The starting design was a 67-residue minibinder whose three helices lay against the strands and loops of a CUB domain from rat cubilin.

Target: CGGMLRGEGFFRSPFYPNAYPGRRTCRWTISQPQRQVVLLNFTDFQIGSSASCDTDYIEIGPSSVLGSPGNEKFCSSNIPSFITSVYNILYVTFVKSSSMENRGFTAKFSSD

Starting design: NRLSDAERRRRATAIIEAVMRANGLDDSSPLFQGARALMRGMGTDELVDRARRAYRAWRRAERRRAQ

Backbone model:
């Protein structure tokens, strides 16, 4: 799971809409042409059940390093439907560290 | 040129921040603050071009959200 994404398409958590039974980290790098911005649209999102994003979450941001100040974690069902980056590169990391059942997510990416 | 670089940057920054707020982010969001840091590192022409593109992308998404 994970990899380099360009142009237009969609991606999803492994086993969506079923819970993956083990631990998993997937990283997608959305890399569009230099002058373009990234548009990210989550069409379904359910990761974890707690208000805190301690174990199961998506982290989105301009840095490939998890926990970086400009990145943001999202979990539960609380994610904006659309995210527009200011830059042409956007990192999306799915982290599952618990055995908790999650539907996961589906997302569509594009550029402008 | 009728606008200074500073004015061009202010207007471009305002557009990008407005798009981000329309998508539900605010000053407390790490993504919002990360975007501001990126904008501070950009040259004026690049910043203006990206603001234009972000606005277009937002308008396209807005049309799809319209009932």
């Amino acid at each position: 799971c994970g990899g380099m994404l360009r142009g237009e398409g969609f991606f999803r958590s492994p086993f969506y809409p079923n819970a993956y039974p083990g631990r998993r980290t997937c990283r997608w790098t959305i890399s569009q042409p230099q002058r373009q911005v990234v548009l990210l649209n989550f069409t379904d999102f359910q990761i974890g059940s707690s208000a805190s994003c301690d174990t199961d979450y998506i982290e989105i941001g301009p840095s490939s390093v998890l926990g970086s100040p400009g990145n943001e974690k999202f979990c539960s069902s609380n994610i904006p439907s659309f995210i527009t980056s200011v830059y042409n590169i956007l990192y999306v990391t799915f982290v599952k560290s618990s055995s908790m059942e999650n539907r996961g997510f589906t997302a569509k990416f594009s550029s402008d | 040129n009728r606008l200074s670089d500073a004015e061009r940057r202010r207007r471009a920054t305002a557009i990008i921040e407005a798009v981000m707020r329309a998508n539900g982010l605010d000053d407390s969001s790490p993504l919002f603050q990360g975007a501001r840091a990126l904008m501070r590192g950009m040259g004026t022409d690049e910043l203006v071009d990206r603001a234009r593109r972000a606005y277009r992308a937002w308008r396209r998404a807005e049309r799809r959200r319209a009932q």

Binder helices 1 and 2 gathered around target V86, while binder L31 rested on target I60, E72 and F74. Helix 3 hydrogen-bonded to the target's Q34–Q36 loop and D112, and reached target F82. All structures and binding effects described here were computed, not measured.

## Round 1: T13M/I16L/P30R

Binder I16 had touched target V86 and binder P30 target E72, while T13 had no steady partner. The prediction for T13M/I16L/P30R was that binding went down. No reliable pose emerged, so the contacts could not identify a culprit.

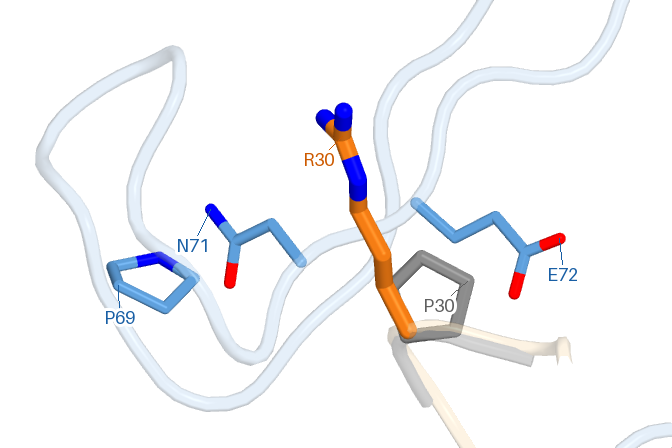
P30R near target P69, N71 and E72, with the old side chain gray, the new one orange and target residues blue. In every panel, a dashed line is a polar contact in that particular model; the discussion ignores those that don't recur across predictions.

## Round 2: L31V

Besides its side-chain packing, binder L31 made a backbone hydrogen bond to target E72. Introducing L31V brought a steep decline in predicted binding. The variant could not be placed confidently. Valine is shorter and branches next to the backbone, so it probably could not reach the surface leucine covered.

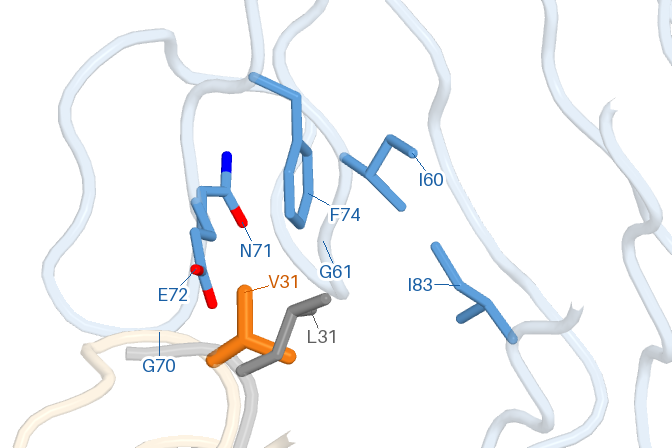
L31V laid onto the earlier pose, near target I60, E72 and F74.

## Round 3: L31F/A35Y/M42R

This round changed binder L31 along with A35 and M42, both of which touched target V86. With L31F/A35Y/M42R present, modelled binding appeared greatly diminished. The pose was uncertain, but the rings may have crowded the interface, or arginine's charge may have suited valine poorly.

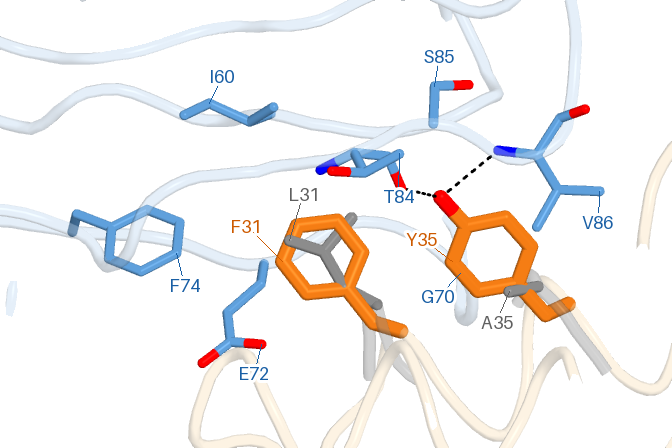
L31F and A35Y near target I60, F74 and V86.

## Round 4: R65L

Binder R65 lay against target F82. For the R65L variant, predicted binding strength persisted. Leucine kept that contact, though binder L31 lost target F74. Either arginine's hydrocarbon stem or leucine could apparently serve, and the edit was not kept.

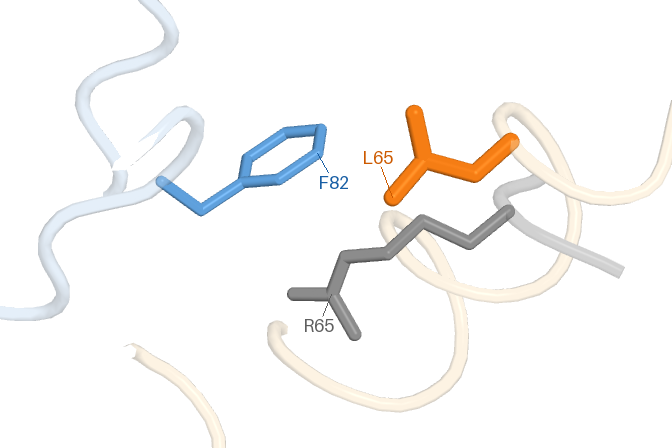
R65L beside target F82.

## Round 5: L31T/D49E/R50H

Alongside L31, this round altered binder D49, which grazed target R35, and binder R50, which hydrogen-bonded to the target backbone at Q34, Q36 and V86. Against the best design so far, L31T/D49E/R50H lost heavily on predicted affinity. No dependable pose resulted. Threonine lacks leucine's reach and histidine lacks arginine's, so either could have contributed.

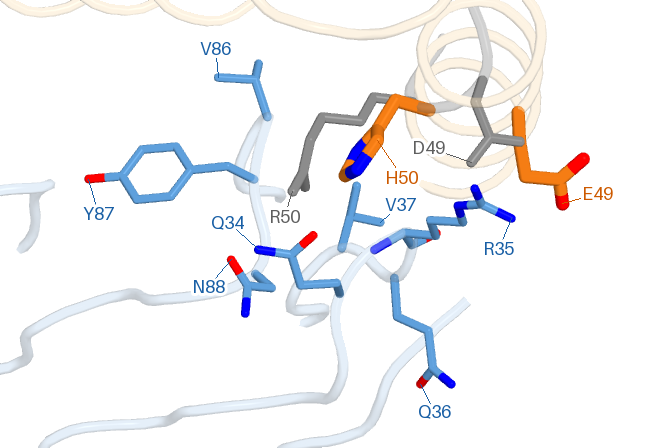
R50H and D49E near target Q34, R35, Q36 and V86.

## Round 6: L31S

L31S again replaced the binder leucine resting on target I60, E72 and F74. It tended to worsen computed binding sharply, leaving no trustworthy pose. Small, polar serine offers little to nonpolar neighbors, and together with L31V it suggested that this patch needed leucine's size and shape.

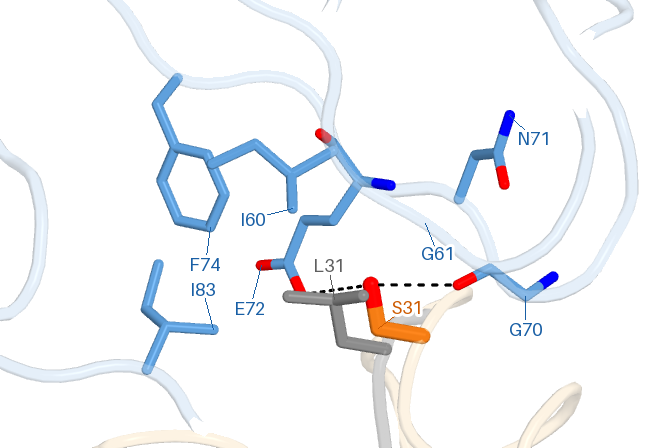
L31S near target I60, E72 and F74.

## Round 7: L25E

Binder L25, in a loop, only brushed target E72 and P80. The call for L25E was that predicted binding fell. The pose was unresolved, though repulsion between the new glutamate and target E72 was a plausible cause.

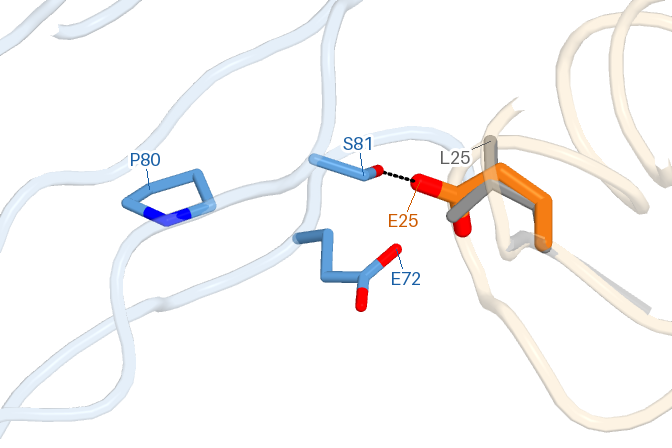
L25E near target E72, P80 and S81.

## Round 8: N23L

Binder N23, on helix 1, leaned on target F82. Introducing N23L gave a decline in expected binding. Leucine usually suits an aromatic neighbor, and without a reliable pose the loss went unexplained. The start remained the best design so far.

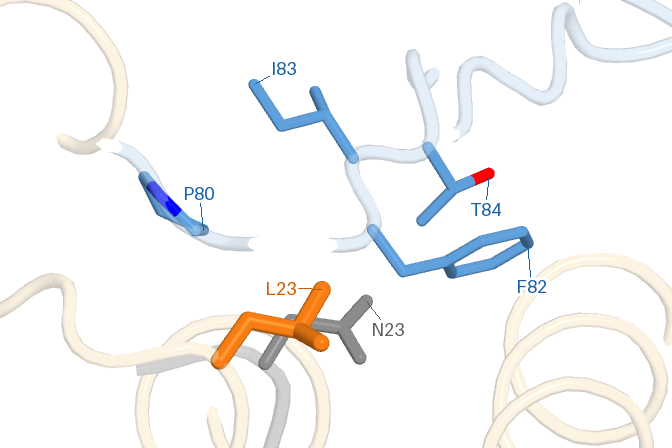
N23L near target P80, F82, I83 and T84.

## Round 9: A61W/E62L

Binder A61 touched target F82, while binder E62 had no lasting contact. In the presence of A61W/E62L, predicted binding appeared greatly enhanced, and both edits were carried forward.

W61 covered target S81 and F82, whereas L62 still had no steady partner. Binder W58 also met target F82, and binder L25 gained target F74 and P80. Broader nonpolar packing may have explained the gain, but neither edit was tested alone.

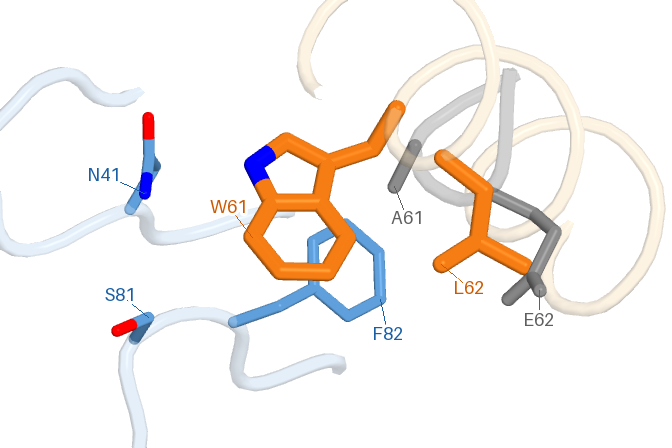
A61W and E62L near target N41, S81 and F82.

## Round 10: R50L

Binder R50 held its hydrogen bonds to the target backbone and lay along target R35, V37 and Y87. For the R50L variant, modelled binding strength shrank drastically. Leucine touched target V37 and V86, but the hydrogen bonds vanished and binder I16 lost target V86. The backbone here probably needed a hydrogen-bond donor, for which nonpolar contact was no substitute.

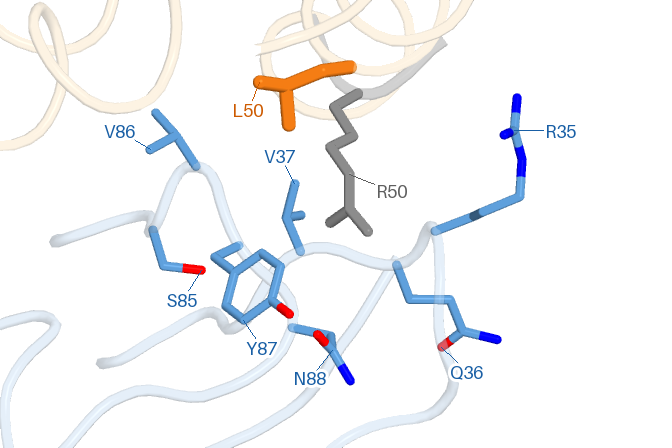
R50L near target R35, Q36, V37 and V86.

## Round 11: A54V

Binder A54 scarcely reached target V37 and T84. Against the best design so far, A54V won on predicted affinity and was kept. Valine settled against both residues, although binder A35 lost target V86. Its extra methyl groups likely filled a small gap.

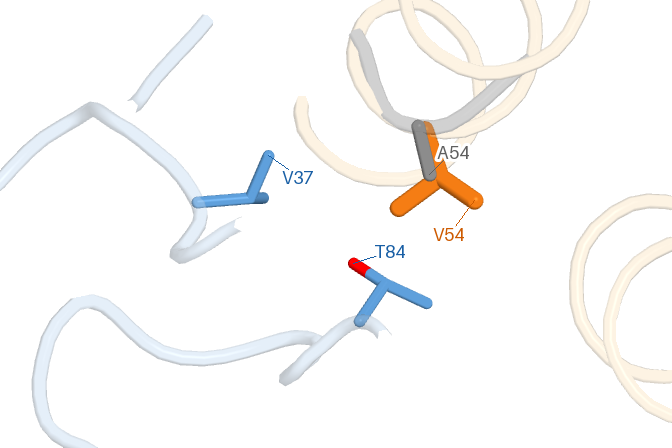
A54V beside target V37 and T84.

## Round 12: M20Q/A57L/W61A

Binder M20 had no steady contact, binder A57 touched target L39 and D112, and binder W61 covered target S81 and F82. M20Q/A57L/W61A tended to improve computed binding, and all three edits were adopted.

L57 spread across target V37–L39 and S110–D112, A61 met target L39 and F82, and Q20 grazed target T84. Elsewhere, binder L31 gained target I83, while binder S29 lost its hydrogen bond to target E72. No single edit could be credited, but tryptophan at 61 was apparently dispensable.

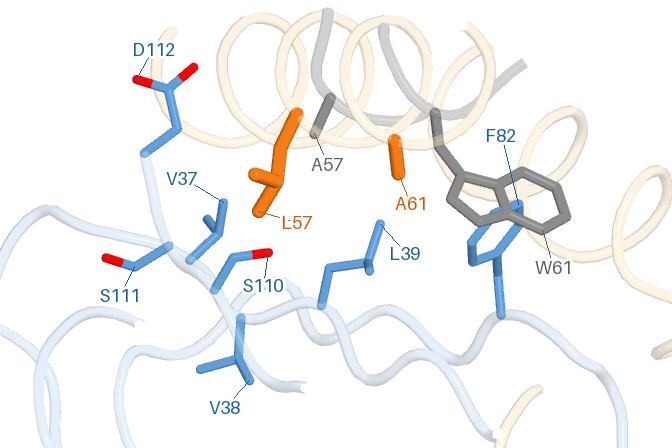
A57L and W61A near target V37, L39, F82 and D112.

## Round 13: V54Y/A61W

Binder V54 sat against target V37, T84 and V86, and binder A61 against target L39 and F82. The prediction for V54Y/A61W put binding far down. Yet Y54 hydrogen-bonded to target T84, and W61 to target S110. Since tryptophan had been accommodated earlier, the likelier problem was tyrosine, which lost target V37 and may have been too bulky.

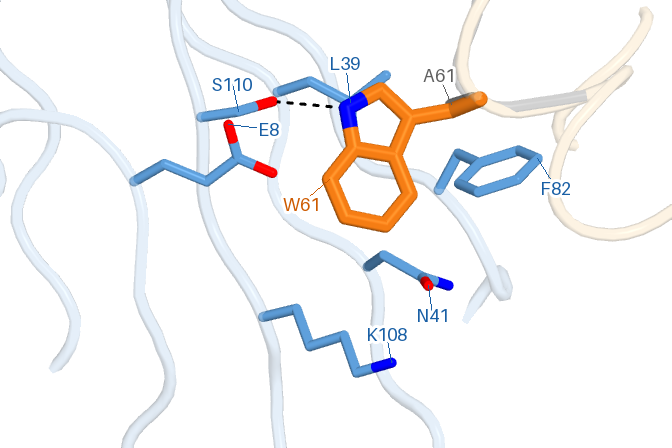
A61W near target L39, N41, F82, K108 and S110.

## Round 14: P30R/L57A/L62E

Binder P30 touched target E72, binder L57 spanned the strands around target L39 and S110, and binder L62 by now touched target F82. Introducing P30R/L57A/L62E produced a large decline in predicted binding. R30 hydrogen-bonded to the target backbone at G67 and S68, but A57 kept only target D112 and E62 left target F82. Binder R64 also lost its salt bridge to target E8. Lost packing or the loss of proline's rigidity could have been responsible.

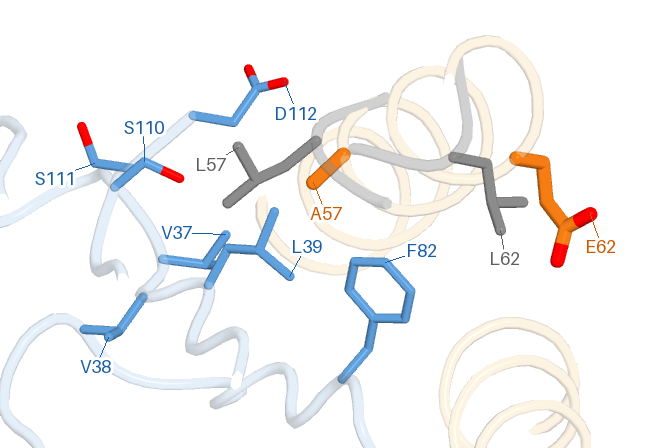
L57A and L62E near target L39, F82 and D112.

## Round 15: L57A

Here binder L57, lying across target V37–L39 and S110–D112, was changed alone. With L57A present, modelled binding appeared essentially unaffected, and leucine stayed. Alanine retained target L39, while binder R56 picked up packing on target D112.

Leucine's broad contact thus seemed to add little. That pointed to P30R, L62E or a combined effect in round 14, and cautioned against crediting A57L for round 12.

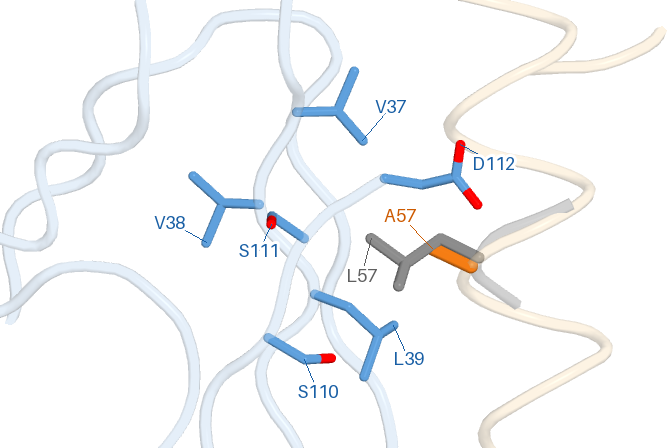
L57A near target V37–L39 and S110–D112.

## Round 16: D49A

Binder D49 made only glancing contact with target R35. For the D49A variant, expected binding strength held about level, and the edit was set aside. Alanine had no steady partner, though binder R53 gained a salt bridge to target D112. Position 49 seemed peripheral.

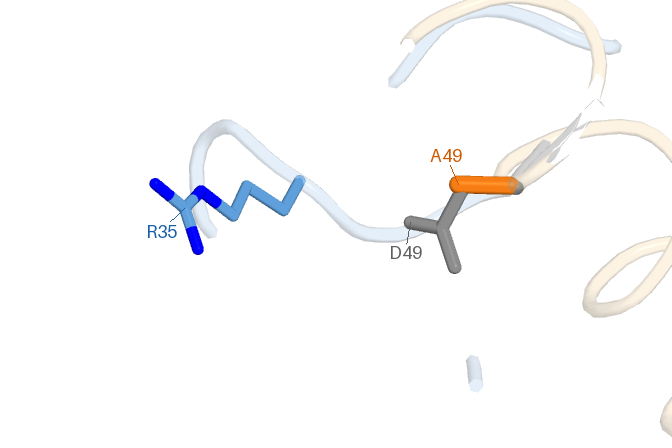
D49A beside target R35.

## Round 17: L38M/L62T

Binder L38 rested on target V86, and binder L62 on target F82. Against the best design so far, L38M/L62T lost on predicted affinity. M38 added target P62 and Y87, and T62 still touched target F82. However, binder R60 lost its hydrogen bond to target S111, and binder R64 its salt bridge to target E8. That bridge broke in both variants replacing L62, hinting that leucine helped seat this end of helix 3.

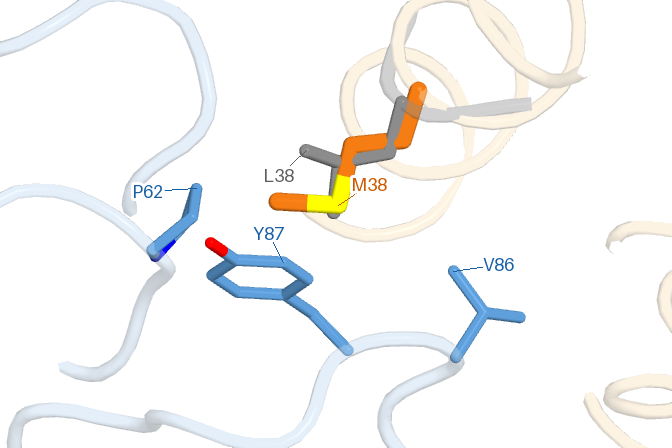
L38M near target P62, V86 and Y87.

## Round 18: L25F

Binder L25 was again only skimming target E72 and P80. L25F tended to leave computed binding alone and was not adopted. The ring reached target F74, P80 and I83, suggesting a nonpolar edge that accepted extra bulk without rewarding it.

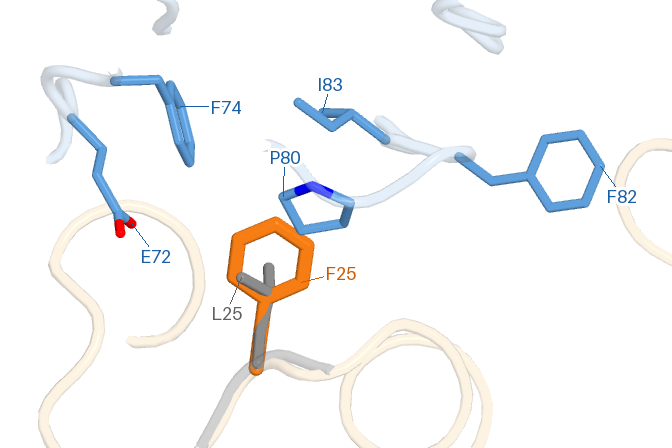
L25F near target F74, P80 and I83.

## Round 19: G34N

Binder G34, on helix 2, lay just within reach of target G70. The call for G34N was that predicted binding stayed flat, so glycine remained. Asparagine touched target P62 and G70, and binder S29 regained its hydrogen bond to target E72. These added contacts did not explain the tie.

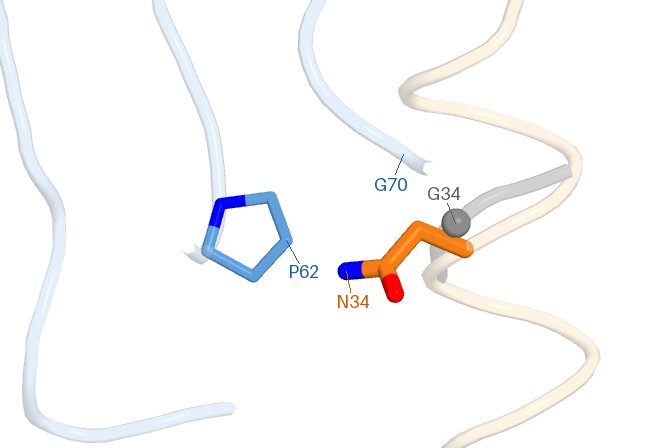
G34N near target P62 and G70.

## The overall best design

The best design came from round 12 and differed from the start by M20Q/A54V/A57L/E62L. It was predicted to bind far better than the start, with a confidently modelled interface.

Final design: NRLSDAERRRRATAIIEAVQRANGLDDSSPLFQGARALMRGMGTDELVDRARRVYRLWRRALRRRAQ

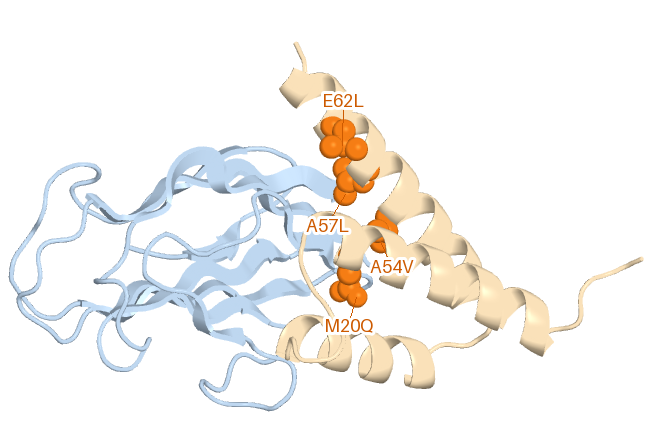
The final complex, with the target pale blue, the binder pale orange and side chains that differ from the start as orange spheres.

## What this target wants

The predictions favored two binder anchors: leucine at 31, against target E72, F74 and I83, and arginine at 50, donating hydrogen bonds to the target backbone at Q34, Q36 and V86. They also favored a compact nonpolar side chain at 54, where valine met target V37, T84 and V86.

Around target F82, the preferred designs kept binder N23 and carried leucine at 62, although that leucine was never tested alone. Binder I16, L38 and M42 covered target V86, while helix 3 arginines paired with target D112 and E8. Binder positions 34, 49, 57 and 65 each tolerated the single edit tried there.

The predictions argued against shortening binder L31, removing R50's donors, placing an acid at 25 or putting leucine at 23. Less certainly, they disfavored a large ring at 54 and arginine at 30. Additional contacts alone were a poor guide to predicted affinity.